Client: The target is glutaredoxin from Actinomycetes, with this sequence: MAEGVRGAVLVTLSDREDAEELAEQLLEQGYEPCLVHRDMLAGEDDAEDVDWVIEVHTGPHGGPAVFDEPHLAALAEDYGGFAAAE

My starting nanobody, numbered sequentially along the chain, is: QVQLVESGGGLVRTGGSLRLSCAASGSTSSRASMKWYRQAPGLQREWIATIRRSGRTDYASSVEGRFTGSRENEETVYLYLNNLEPEDTAVYYCEVRIARYGRSYWGQGTQVTVSS

In silico complex, binder last:
């Protein structure tokens, strides 16, 4: 079975624990899974200034998270981050 | 687009206290996590504290229990320095990284000098 990454939203923040906290809030709102990892595409000078990504796949409506992209973008912007469909 | 201004530094005796402030202006109206660093003469810059959007704070072990960070509002954080020692003498900087802009912003620093 071929799986393409479709309908996910990547939320990028500048702090790991902020990303983990927002991921927990999203889980409480019904998003699932919410996977937090380091952003491998950011500049990595000294690793002190790396970004963190929350991968958000399915929304509380049962469909792809991209249907909620405006909501996810608004949450990201409140942290100084951004959201992008994958 | 983002400016940070630290204030509150000065000369104090060992055992004294100071409150440092970091005020952000420009596009930081969101409550991105803000960090405090210090740099003593001849030493590398040292992370001191992180004040997160939620209000949660973390501290370097060298200052835990003596320094307290707090967020006043979306643009201003404080760092309370208590029981200061001569080894705390340094320029204190605040920093914020805004992922949407892909960069970090730093203040010019505020000098703290602790006399014996």
């Amino acid at each position: 079975m071929a799986e393409g990454v479709r309908g996910a939203v990547l939320v990028t923040l500048s702090d790991r624990e902020d990303a983990e906290e927002l991921a927990e809030q999203l889980l409480e709102q019904g998003y699932e899974p919410c996977l937090v990892h380091r952003d491998m595409l950011a500049g990595e000078d000294d690793a002190e200034d790396v970004d963190w990504v929350i991968e958000v796949h399915t929304g509380p409506h049962g469909g792809p998270a991209v249907f909620d992209e405006p909501h996810l973008a608004a949450l990201a912007e409140d942290y100084g981050g951004f959201a992008a469909a994958e | 687009q983002v400016q940070l201004v630290e204030s509150g530094g000065g000369l104090v005796r060992t055992g004294g206290s100071l409150r440092l402030s970091c005020a952000a202006s420009g596009s930081t109206s969101s409550r991105a996590s803000m960090k405090w660093y210090r740099q003593a003469p001849g030493l590398q810059r040292e992370w001191i504290a992180t004040i997160r959007r939620s209000g949660r704070t973390d501290y370097a072990s060298s200052v835990e229990g003596r320094f307290t960070g707090s967020r006043e509002n979306e643009e201003t954080v404080y760092l309370y320095l208590n029981n200061l020692e001569p080894e705390d003498t340094a320029v204190y900087y605040c920093e914020v990284r805004i992922a949407r802009y892909g960069r970090s912003y730093w203040g010019q620093g505020t000098q703290v000098t602790v006399s014996s």

Consultant: Every structure and outcome I describe is computed, and none is measured in a lab.

Client: With that nanobody as the template, what does R97→S do?

Consultant: It is predicted to diminish binding sharply. In the template, R97 of CDR3 forms a salt bridge with the target's D51, packs against its S14 and D49, and makes backbone hydrogen bonds with both. The mutant has no reliable pose, probably because serine lacks the reach and charge to engage this acidic loop.

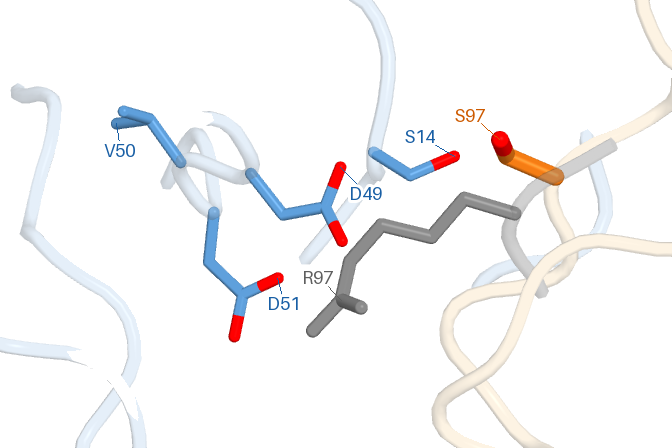
R97→S near target S14, D49, V50 and D51, with the old side chain gray, the new one orange and target residues blue. These views use one predicted model apiece and draw its polar contacts as dashes; some don't hold up in repeat predictions, and the text doesn't count them.

Client: And R97→G?

Consultant: That is a predicted loss. Glycine leaves no side chain to pair with the target's D51 or lie against D49. The binding mode becomes uncertain, so I can only infer that those missing interactions are the cause.

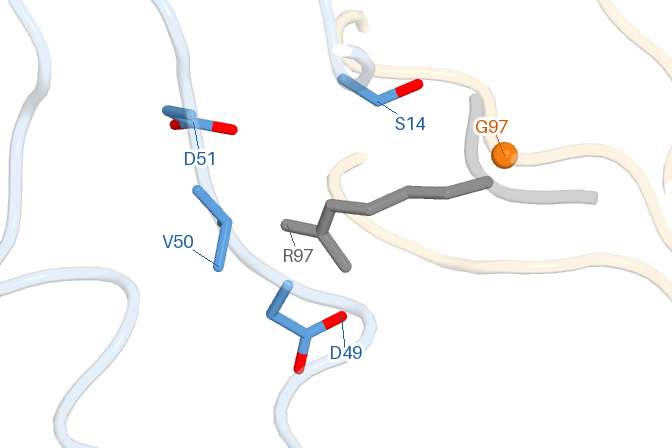
R97→G beside target S14, D49, V50 and D51.

Client: What about A32→R in CDR1?

Consultant: It is expected to hurt. The template's alanine only grazes the target's Y79, and the mutant cannot be placed with confidence. A long, charged side chain may fit poorly where a methyl group sits.

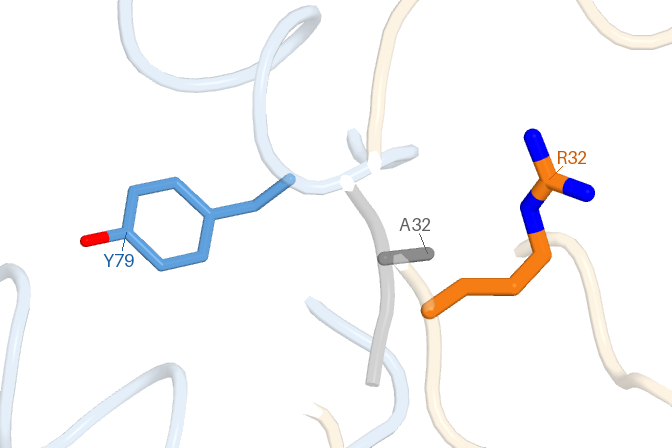
A32→R with target Y79.

Client: How does K35→N fare?

Consultant: It gives a poorer predicted binder. K35, in CDR1, lies just within reach of the target's D15 and E48. No dependable pose emerges with asparagine, but the lysine's positive charge may be useful near these carboxylates even without close contact.

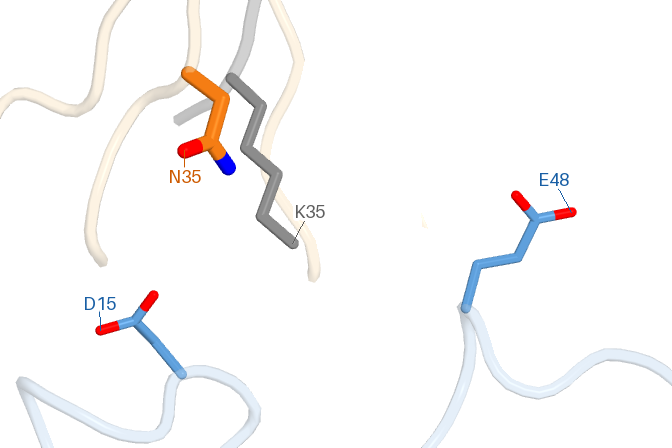
K35→N near target D15 and E48.

Client: What happens with S30→G?

Consultant: Predicted binding is essentially unchanged. This CDR1 serine brushes the target's E77, D78 and G80, while glycine makes no lasting contact. The binder also loses the salt bridge from framework R45 to target E48 and the packing of I98 on target G80, at no evident cost. The template keeps S30.

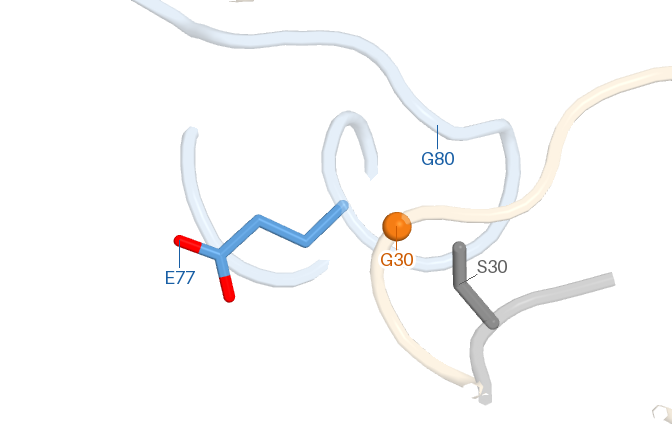
S30→G near target E77 and G80, with the old binder superimposed on the new pose.

Client: And S54→T in CDR2?

Consultant: That mutation is predicted to diminish binding. Serine makes only glancing contact with the target's E21, and the threonine mutant has no trustworthy pose. Branching next to the backbone might disturb the loop, but the contacts do not explain the result.

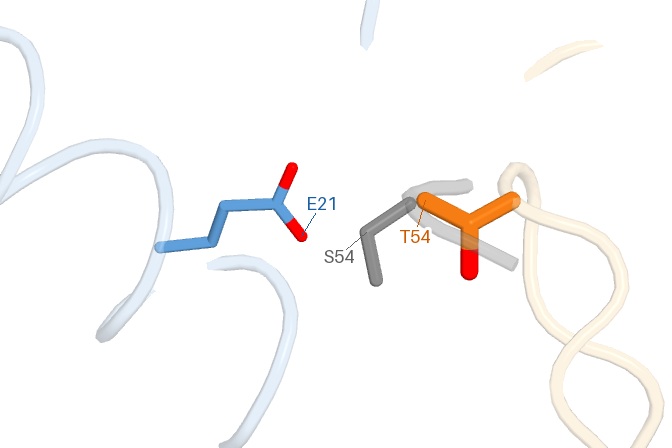
S54→T with target E21.

Client: What does R97→N give?

Consultant: A large predicted loss, with no well-defined complex. Asparagine can form hydrogen bonds, but it is short and neutral, so it cannot replace the salt bridge to the target's D51. Together with serine and glycine, this suggests the site needs arginine's length and charge.

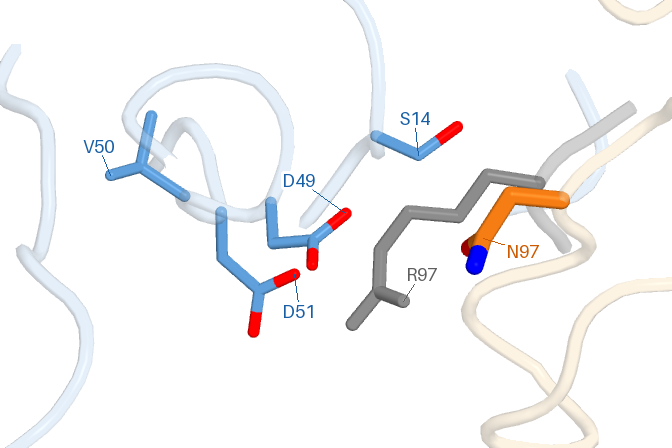
R97→N beside target S14, D49, V50 and D51.

Client: How about A99→P in CDR3?

Consultant: It is predicted to boost binding. Alanine packs on the target's T12, L13 and S14 and makes a backbone hydrogen bond with G80. Proline has no amide hydrogen to donate and gives up that bond, but its packing extends to the target's D51, G81 and F82.

Elsewhere, the binder's Y37 gains a hydrogen bond to target E48, R52 packs on target D15, and R100 forms a salt bridge with target E77. The backbone hydrogen bonds from R97 to target S14 and R100 to target G80 disappear, as does I98's packing on G80. The benefit may come from this resettling as much as from the ring itself. This mutant becomes the template.

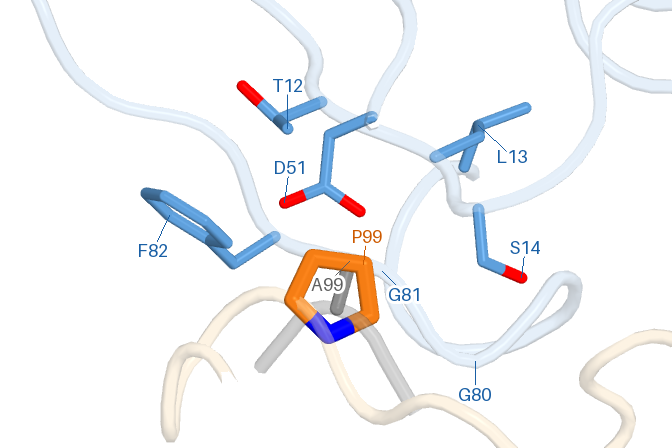
A99→P among target T12, L13, S14, D51, G80, G81 and F82.

Client: What about R52→H + P99→F?

Consultant: The pair is expected to hurt badly. R52 of CDR2 packs and forms salt bridges with the target's D15 and E17, while P99 lies against the patch around its T12 and F82. Histidine is shorter and mostly neutral, and phenylalanine may be too bulky. The pose is uncertain, and I cannot separate their effects.

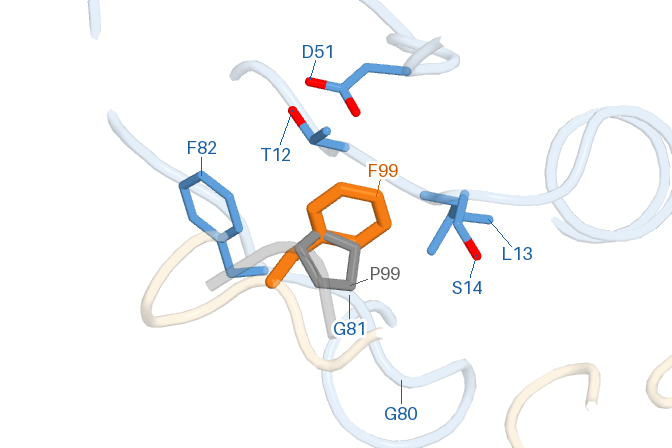
P99→F among target T12, L13, S14, D51, G80, G81 and F82.

Client: And S104→R in CDR3?

Consultant: This mutant is a poorer predicted binder. Serine hydrogen-bonds to the target's D49, whereas arginine packs on it and forms salt bridges with both D46 and D49. Meanwhile, the binder's Y37 loses its hydrogen bond to target E48. The contacts do not clearly account for the loss, but they show that extra salt bridges need not improve a design.

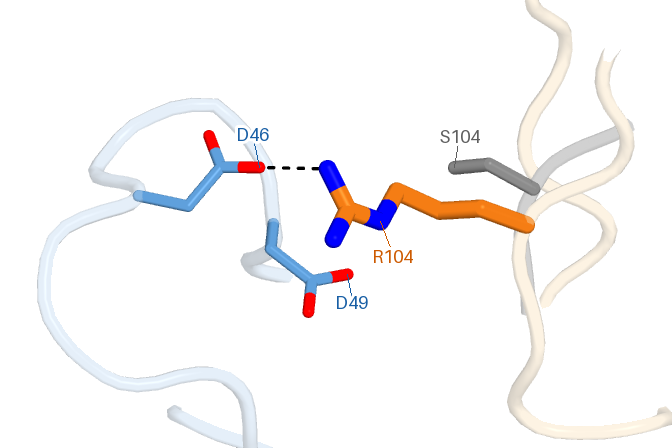
S104→R with target D46 and D49.

Client: What comes of S30→H + R52→W?

Consultant: Predicted binding is greatly diminished, and no convincing pose remains. The binder's S30 only skims target G80, while tryptophan at 52 cannot keep the salt bridges to target D15 and E17. That makes the lost arginine the likelier cause, although neither mutation is seen alone.

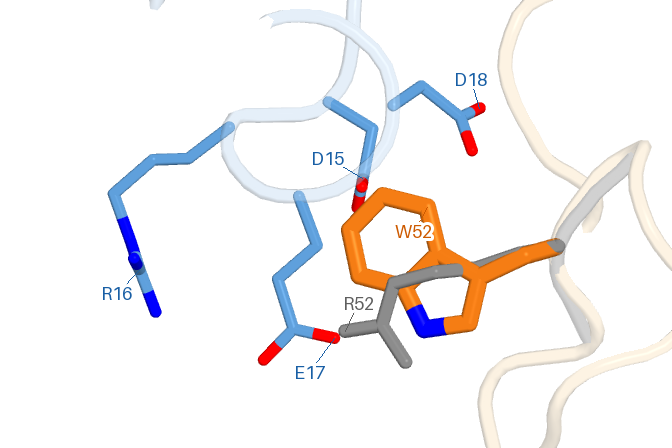
R52→W near target D15, R16, E17 and D18, with the mutant overlaid on the earlier design's pose.

Client: How does K35→N do now that the template has P99?

Consultant: It is again a predicted loss. Lysine sits at the fringe of the target's E48, and asparagine makes no stable contact. The binder's R97 also loses its hydrogen bond to the backbone of target D49, so K35 may support the interface indirectly.

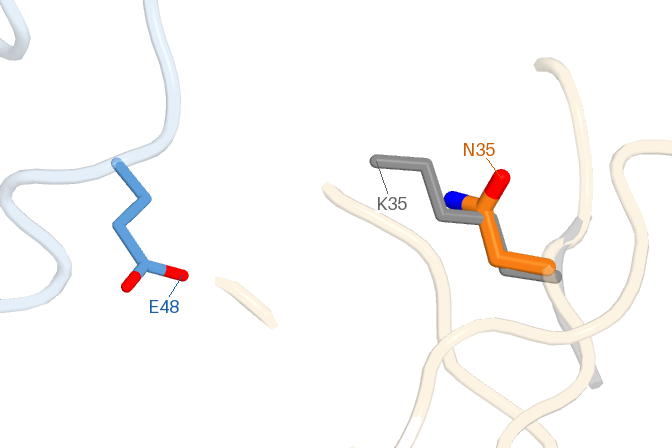
K35→N near target E48.

Client: What about S54→Y + S104→N?

Consultant: Together they are expected to help. The binder's S54 scarcely reaches target E21, but tyrosine packs on target D78 and Y79 and hydrogen-bonds to D78. It takes over packing that the binder's R53 gives up, and its ring and hydroxyl seem suited to that aromatic and acidic helix surface.

At 104, the hydrogen bond to target D49 fades to a light touch, and the binder's Y37 loses its bond to target E48. The tyrosine is a tempting explanation, but the gain belongs to the pair. Both enter the template.

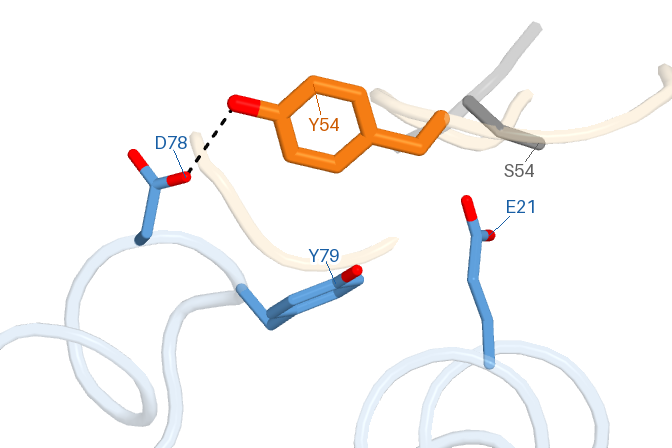
S54→Y with target E21, D78 and Y79.

Client: And G102→P in CDR3?

Consultant: That is a large predicted loss. Neither residue has a steady hold on the target. The binder's R97 gains hydrogen bonds with target S14, while R100 loses its salt bridge to target E77. Proline may forbid a loop shape that glycine allows.

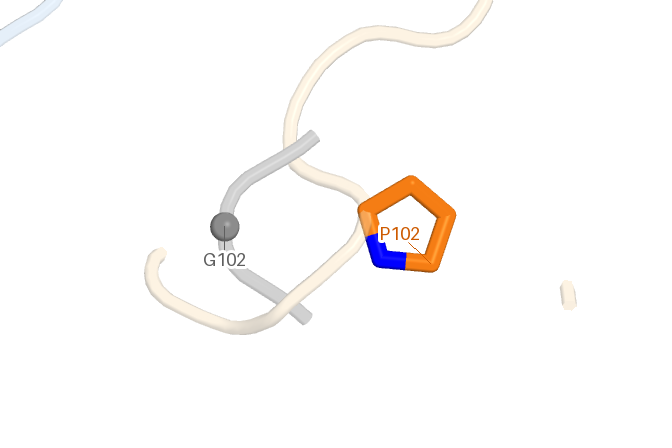
G102→P, with the old binder laid over the new pose and no target residue close enough to draw.

Client: What does S30→I do?

Consultant: It yields a better predicted binder. Neither serine nor isoleucine makes persistent contact with the target here, so the contacts offer no explanation. An effect on the shape of CDR1 is possible. I30 joins the template.

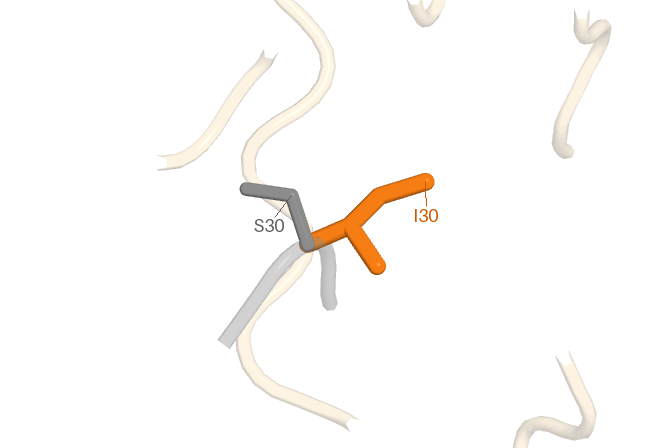
S30→I, with no target residue near enough to show.

Client: And next door, R31→I?

Consultant: It is expected to hurt. R31 packs on the target's D78, and isoleucine loses that contact. The binder's A32 now packs on target Y79, but S33 no longer packs on target D15. A long, positive side chain probably suits this acidic helix end better.

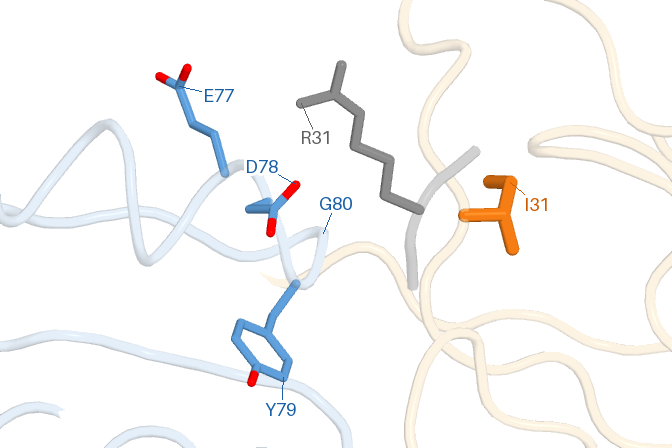
R31→I near target E77, D78, Y79 and G80.

Client: How does S33→Y in CDR1 turn out?

Consultant: It is predicted to diminish binding severely. Serine packs on the target's D15 and hydrogen-bonds to D18. Tyrosine packs on the target's S14 and D15 and bonds to the S14 backbone, but loses D18. The site seems to need a small hydroxyl side chain.

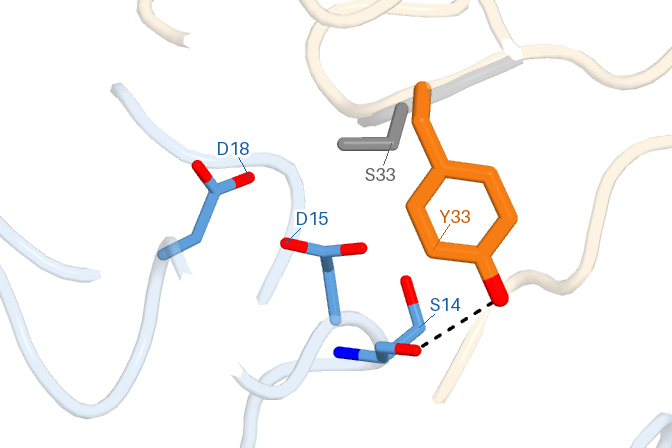
S33→Y with target S14, D15 and D18.

Client: What about reverting with P99→A?

Consultant: There is no real predicted change. Proline packs on the target's T12, L13, S14, D51, G81 and F82, while alanine keeps only T12 and F82. The binder's R97 regains its backbone hydrogen bond to target S14, which may compensate. Proline's earlier advantage thus appears to depend on the surrounding sequence. The template keeps P99.

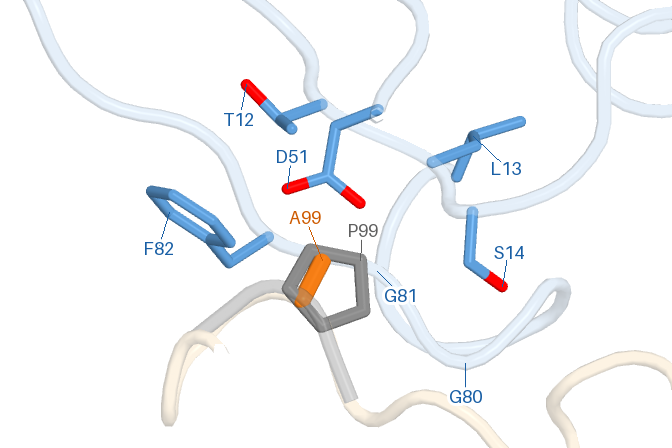
P99→A among target T12, L13, S14, D51, G80, G81 and F82.

Client: Which design is best overall?

Consultant: The one carrying S30→I + S54→Y + A99→P + S104→N. It is a far better predicted binder than the start, with a confidently modelled interface: QVQLVESGGGLVRTGGSLRLSCAASGSTSIRASMKWYRQAPGLQREWIATIRRYGRTDYASSVEGRFTGSRENEETVYLYLNNLEPEDTAVYYCEVRIPRYGRNYWGQGTQVTVSS

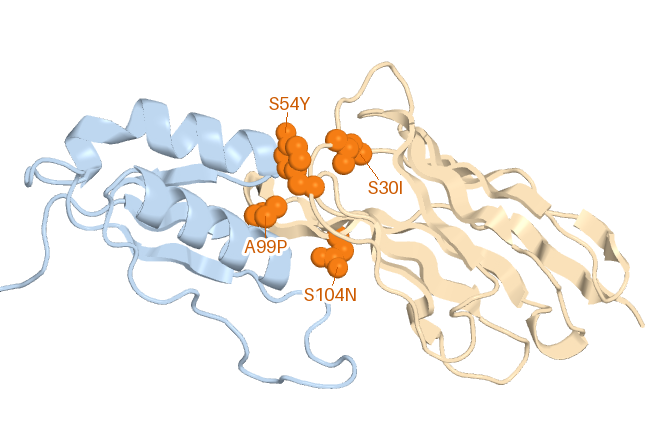
The whole final complex, with the target pale blue, the binder pale orange and side chains that differ from the start as orange spheres.

Client: So what does this target want from a binder?

Consultant: The predictions favor well-placed arginines against its acidic surface. The best supported is R97, facing target D49 and D51. R52 pairs with target D15 and E17, though its replacements come only in double mutants. R31 lies against target D78, and K35 is worth keeping near target E48. The binder's R45, R53, R56 and R100 add salt bridges to target E48, D78, E17 and E77 respectively, but their importance is untested.

Between the charges, the predictions favor a small serine at 33 for target D18, and a compact proline or alanine at 99 for target T12 and F82. They favor Y54 and N104 as a pair, with tyrosine on target D78 and Y79 and asparagine hydrogen-bonded to target D49 in the final model. I30 is preferred without touching the target.

They disfavor removing the positive side chains at 31, 35 or 97, adding arginine at 32 or 104, and placing threonine at 54, tyrosine at 33 or proline at 102. Positive charge appears to suit this target only where its position fits.